Interviewer: The target is a dTDP-4-dehydrorhamnose 3,5-epimerase from a marine metagenome: MRGLHGDDVTWKHITCVWGEIYLVVVDNRPDSPNYNKWESYIISERNHLSVLVPAGFVNGHLCLTEECLFHYTQSYPKDYVDWFDQDEVKWNDPDIAIEWPIDNPILNWRDR

The starting design is a 76-residue minibinder: QEYEELSFTMSKKDAYKFAEELMEINKENGDFPIILIQRKDDGGIYTVTVVLFVEGISEEAREEFKKMVREAAEKQ

In silico complex, binder last:
Amino acid sequence: MRGLHGDDVTWKHITCVWGEIYLVVVDNRPDSPNYNKWESYIISERNHLSVLVPAGFVNGHLCLTEECLFHYTQSYPKDYVDWFDQDEVKWNDPDIAIEWPIDNPILNWRDR
Amino acid sequence: QEYEELSFTMSKKDAYKFAEELMEINKENGDFPIILIQRKDDGGIYTVTVVLFVEGISEEAREEFKKMVREAAEKQ
Repeated sequence: MRGLHGDDVTWKHITCVWGEIYLVVVDNRPDSPNYNKWESYIISERNHLSVLVPAGFVNGHLCLTEECLFHYTQSYPKDYVDWFDQDEVKWNDPDIAIEWPIDNPILNWRDR
Repeated sequence: QEYEELSFTMSKKDAYKFAEELMEINKENGDFPIILIQRKDDGGIYTVTVVLFVEGISEEAREEFKKMVREAAEKQ
């Protein structure tokens, strides 16, 4: 279980290099009418799906296969200063209410 | 229900160029879609899907956004 993480200025191009992941993206912009709305995607080496997560969103993922490799690249304006910290948001935040395919990440780790 | 999707089929080169244009549209209009890029075959055909959360956005603003997205796709 990784995330949720993001920032206000960088876009992330997320891929799954090996295995299969359950990716969740959440609108974390405080002034957005869709603040805390989320969507999920299954991305894998087999389906060749990648996700470009906009600036101001946070993302997290869960490994669905025994092993998986999560990879991303970042895009931001040329004059952007890269010293800022990413926001951290709890994977189980009740205001977001993400529906993960398991109730306990420790069980998922053990079942791998 | 809570989001709308637009999908476009294009070459790899056009897909990434289109994604760059979508990022520029977002900066100007404050609409921040999730963009899905998927290779559909052995490297020639890609699908780009634009996902917009729509709660709290007027029908007029949603239609204007979709119009700008379609126009950007047609430039490819």

Where do they meet?

Designer: The binder's second strand pairs backbone to backbone with the target around H48, S50 and L52. Its first helix lies against target W11 and H13, while its third strand and nearby loops reach target R29, N34, K37 and E39. All structures here are computed, and each reported effect on binding comes from calculation rather than experiment.

Interviewer: The first candidate has P33V in a loop and I35L in the second strand. How does it fare?

Designer: It is predicted to be harmful relative to the start. L35 keeps its backbone hydrogen bond and packing with target L52, but loses the contact I35 makes with target W11. Position 33 only grazes the target either way, and binder F53 loses target K37. Leucine's different branching may fit less well, though proline's rigidity is also gone.

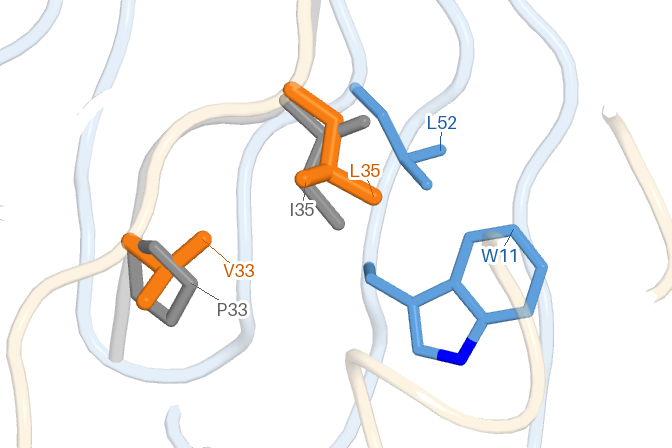
I35L and P33V beside target W11 and L52, with old side chains gray, new ones orange and target residues blue. Here and below, any dashes link polar atoms that lie close in one sampled model; the description keeps to bonds found in a majority of the models.

Interviewer: What about A19M and M23A in the first helix, with Q38Y and R39S in the second strand?

Designer: These are predicted to be very harmful, and no reliable complex emerges. In the start, binder M23 rests on target W11 and L52, Q38 hydrogen-bonds to target N47, and R39 holds target H48. Shortening both M23 and R39 plausibly weakens two separate parts of the interface.

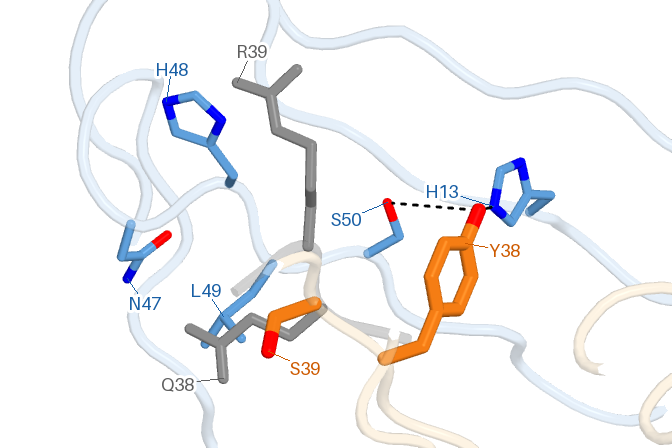
Q38Y and R39S with target H13, N47, H48, L49 and S50.

Interviewer: And M23Q and N26K in that helix, with I35V and V51P in the strands?

Designer: The set is predicted to be strongly harmful, leaving the binder's placement uncertain. Binder M23, N26 and I35 all touch target W11, so its partners change together. Binder V51 hardly meets the target, but proline removes a backbone hydrogen-bond donor and could disturb the third strand.

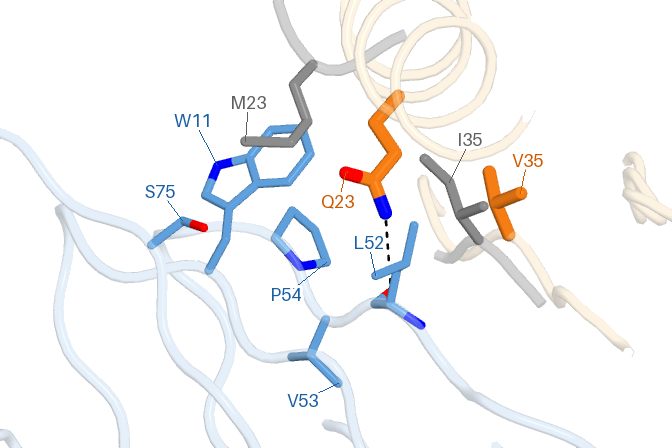
I35V and M23Q near target W11, L52, V53, P54 and S75.

Interviewer: What happens with two loop substitutions, F32Y and E55K?

Designer: The pair is predicted to be helpful and becomes the running best. Y32 lies against target R29, P54 and A55, just as phenylalanine does. K55 keeps the backbone hydrogen bond to target N34 but gives up the salt bridge to target K37. The contacts do not explain the gain, although they suggest that this bridge is dispensable.

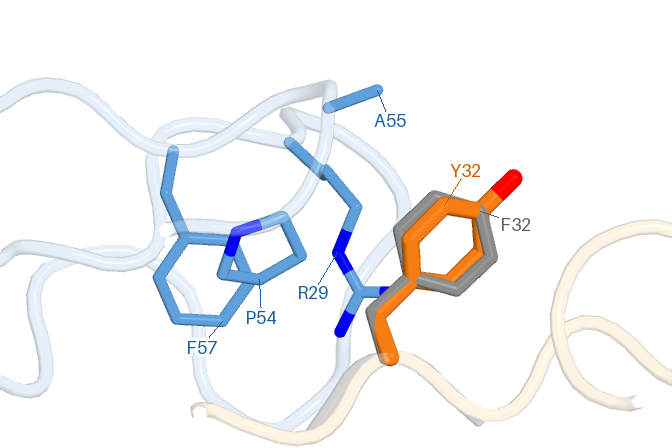
F32Y with target R29, P54, A55 and F57.

Interviewer: On that background, what of Y3I in the first strand, N26S, Q38K and K55D?

Designer: Together they are predicted to be helpful, and all carry into the new running best. I3 settles against target E39, which tyrosine only brushes in the preceding model. S26 still touches target W11. K38 keeps the hydrogen bond to the backbone of target N47, while losing target L49. D55 restores a salt bridge to target K37, as suits an acid beside a lysine. Binder Y32 also trades target A55 for W11, and binder G30 hydrogen-bonds to target R29. No single substitution can take the credit.

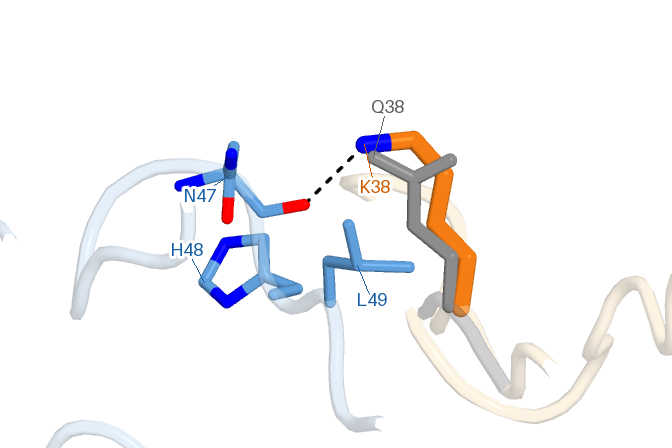
Q38K beside target N47, H48 and L49.

Interviewer: How do Y32N, V54F and D55Y, all in loops, compare?

Designer: They are predicted to be very harmful, and the binder shifts. Y32 spans target W11, R29, P54 and F57, whereas the small, polar N32 keeps only P54. Y55 replaces the salt bridge with a hydrogen bond to target E39, and F54 finds no lasting partner. Losing the broad ring at 32 is one plausible cause.

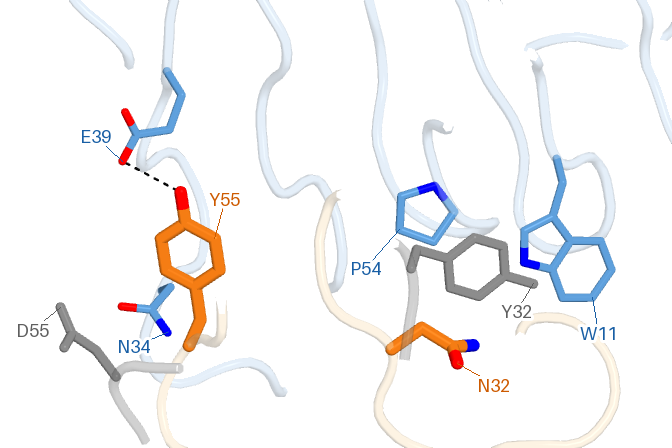
D55Y and Y32N with target W11, N34, E39 and P54.

Interviewer: Suppose V54F is paired with K38Y instead?

Designer: That too is predicted to be severely harmful, with no dependable binding arrangement. Binder K38 bonds to the backbone of target N47, while V54 only skims target N34. Either aromatic ring might be hard to accommodate, and each has already appeared in an unfavorable candidate.

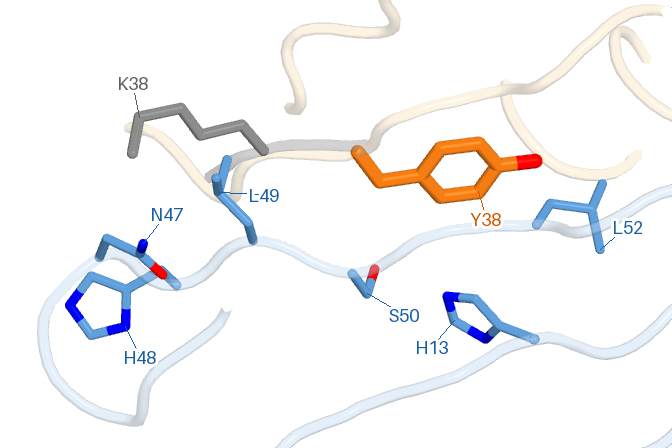
K38Y with target H13, N47, H48, L49, S50 and L52.

Interviewer: What about Y16I in the first helix, G30K in a loop, and I34G and I37V in the second strand?

Designer: The combination is predicted to be highly harmful, and the binder moves. Binder I34 fills a largely hydrophobic patch of target V25, Y41, P54 and F57, which glycine cannot cover. I16 loses tyrosine's contact with target H13, and V37 touches target Y41 instead of pairing with S50. K30 gains a salt bridge to target D31, apparently too little to compensate.

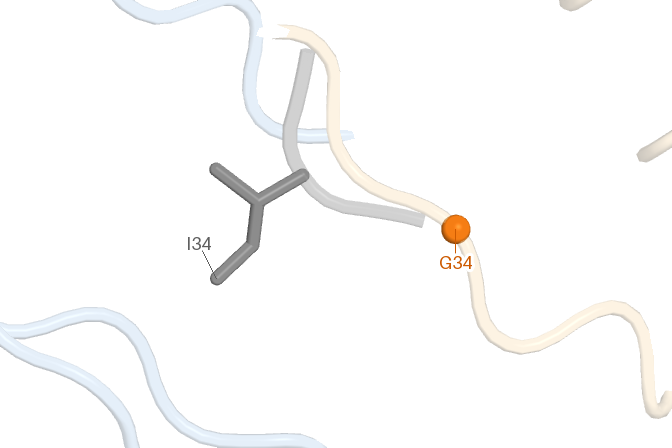
I34G, with no target residue near enough to be drawn.

Interviewer: And S26V, K38I and, in the third strand, F53D?

Designer: This candidate is predicted to be very harmful, and its complex cannot be modelled with confidence. Binder F53 nestles among target D27, N34, K37, W38, E39 and F57. Aspartate would remove that ring and put negative charge near two target acids. Isoleucine at 38 also cannot form a side-chain hydrogen bond to target N47, while S26V alters a contact with target W11.

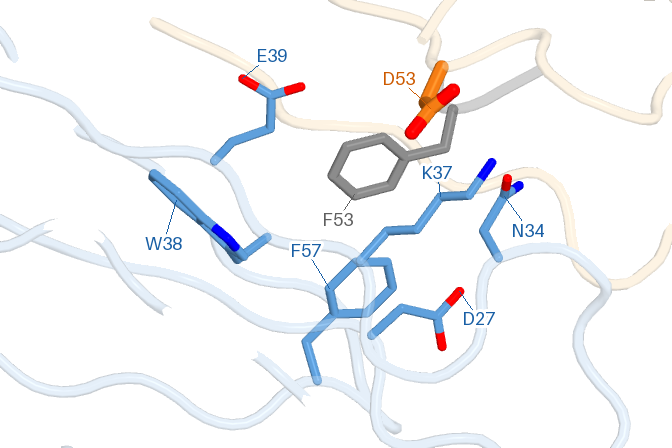
F53D among target D27, N34, K37, W38, E39 and F57.

Interviewer: What does F53K do alongside Y32L, R39Q and the loop substitution G56I?

Designer: The group is predicted to be strongly harmful, again without a trustworthy pose. It removes the rings at binder positions 32 and 53, changes the partner of target H48, and adds bulk where glycine just reaches target P33. Neither charge tried at 53 fares well, which hints that the pocket prefers a nonpolar ring.

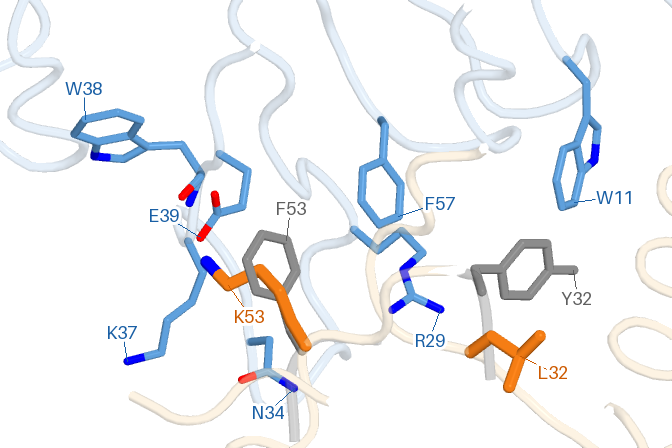
F53K and Y32L with target W11, R29, N34, K37, W38, E39 and F57.

Interviewer: How about K27E in the first helix, D31L in a loop and K67R in the second helix?

Designer: These are predicted to be helpful, and the running best now takes all three. None of the old residues contacts the target consistently, nor does L31 or R67. E27, however, hydrogen-bonds to target W11, whose indole NH suits a carboxylate. Binder I34 also gains target E39, while the contacts from binder G30 to target R29 and binder F53 to target D27 lapse. The new bond is a reasonable explanation, but it is not tested alone.

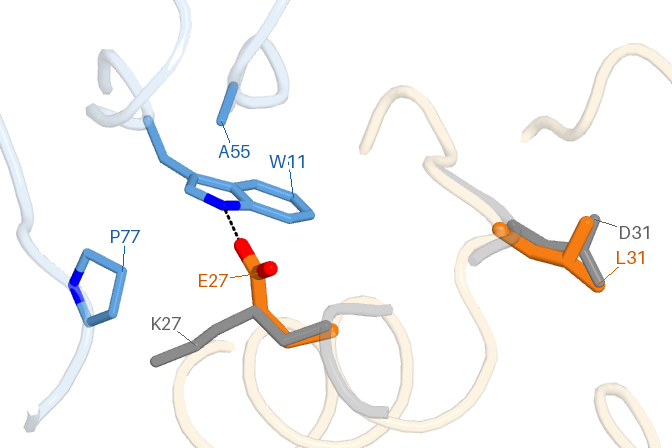
K27E and D31L near target W11, A55 and P77.

Interviewer: From there, what follows from E27F, F53G and D55L?

Designer: They are predicted to be very harmful. F27 touches target P77 instead of bonding to W11. G53 vacates the pocket and only grazes target N34, while L55 loses both the hydrogen bond to N34 and the salt bridge to target K37. Binder V54 reaches target F57, but seems a poor stand-in for the missing ring.

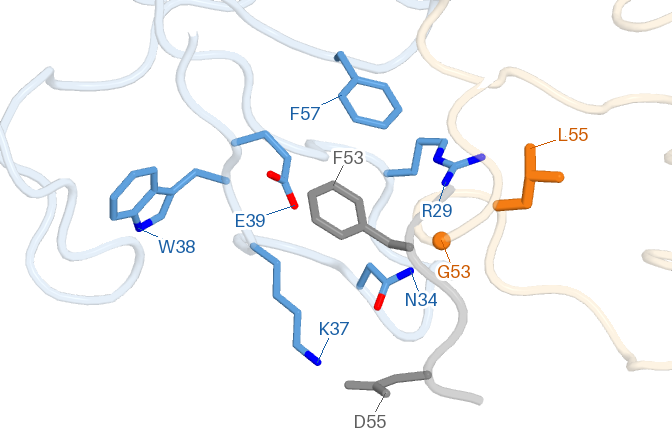
F53G and D55L with target R29, N34, K37, W38, E39 and F57.

Interviewer: And E24K in the first helix, with I35D, L36H and K38R along the second strand?

Designer: The result is predicted to be severely harmful, with no convincing docked structure. Binder I35 lies on target L52, and L36 on target Y41 and V51. Charged or polar groups would be costly to bury there, which may undo the strand pairing. K38R conserves charge, and binder E24 has no regular target partner.

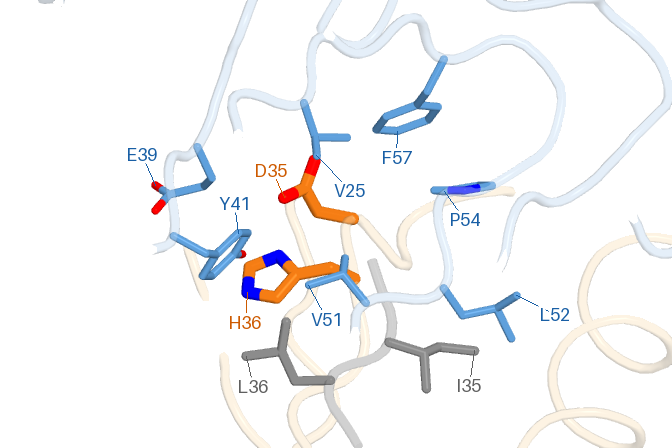
I35D and L36H with target V25, E39, Y41, V51, L52, P54 and F57.

Interviewer: What about just I34G and F53S?

Designer: The two are predicted to be highly harmful, and the binder has no clear placement. Both original side chains press on target E39 and F57, so shrinking them probably hollows out one shared core. Glycine may also loosen the pairing strand.

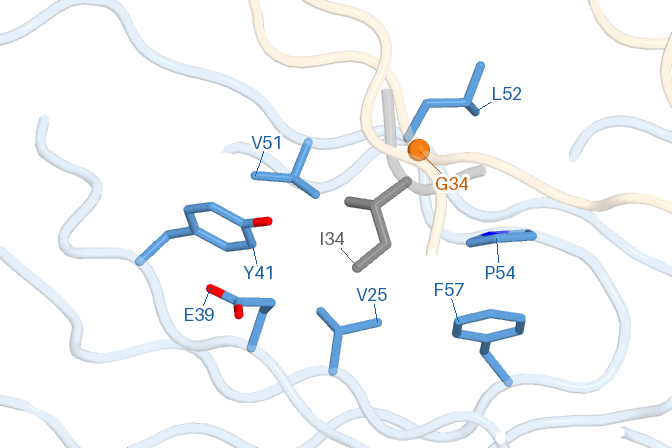
I34G with target V25, E39, Y41, V51, L52, P54 and F57.

Interviewer: How do Q1F at the N-terminus, Y32F, I37T and V51K fare?

Designer: Overall they are predicted to be harmful. F1 touches target K37 and W38 but lacks glutamine's hydrogen bonds to target W38 and E39. F32 and T37 preserve their predecessors' contacts, and K51 adds a salt bridge to target E39. Meanwhile the first helix loses contacts with target H13, L52 and W11. Those losses may outweigh the new bridge.

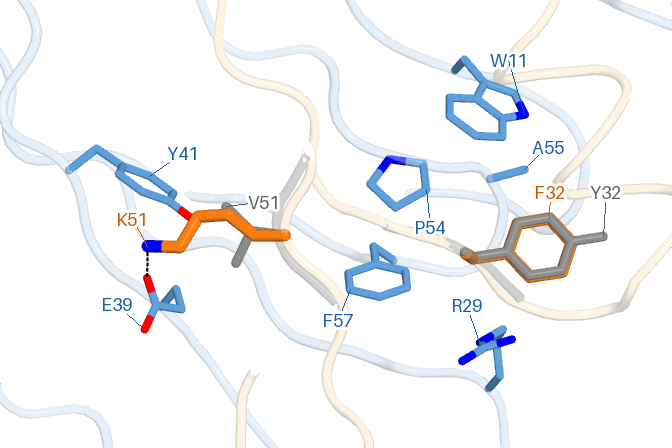
Y32F and V51K with target W11, R29, E39, Y41, P54, A55 and F57.

Interviewer: And Y32K, I35A, R39Y and D55P?

Designer: This set is predicted to be very harmful. K32 keeps target R29 and P54 but loses W11, while A35 still pairs with target L52. Y39 abandons target H48 for H13, and P55 touches target N34 without the hydrogen bond or the bridge to K37. The first helix gains some packing, seemingly not enough to replace these polar links.

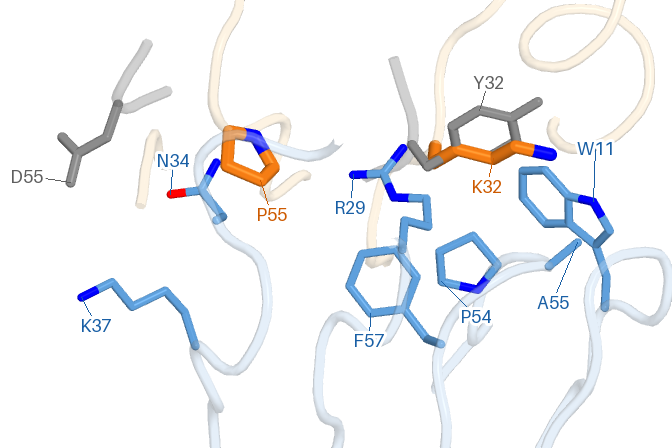
Y32K and D55P with target W11, R29, N34, K37, P54, A55 and F57.

Interviewer: Which design comes out best overall?

Designer: The one carrying Y3I, N26S, K27E, D31L, F32Y, Q38K, E55D and K67R. It is predicted to bind far better than the start, with a confidently modelled interface. Its sequence is: QEIEELSFTMSKKDAYKFAEELMEISEENGLYPIILIKRKDDGGIYTVTVVLFVDGISEEAREEFKRMVREAAEKQ

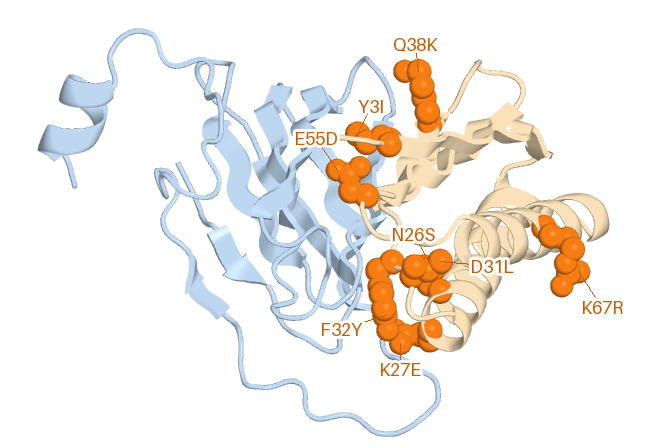
The final complex, with the target pale blue, the binder pale orange and side chains that differ from the start as orange spheres.

Interviewer: What does this target want from a binder?

Designer: The predictions favor a strand whose positions 35, 37 and 39 pair with target L52, S50 and H48. Binder I34, I35 and L36 supply hydrophobic bulk, K38 donates a hydrogen bond to target N47, and R39 holds target H48. They also favor phenylalanine at 53 beside target F57, and tyrosine at 32 across target W11, R29 and P54. Around target W11, binder M23 provides packing and E27 a hydrogen bond. An acid at 55 suits target K37 but appears optional.

The predictions disfavor shrinking 34 or 53, putting charge at 35 or 53, removing the ring at 32, and adding aromatic bulk at 38 or 54. Since every candidate combines substitutions, these preferences remain inferences about individual positions.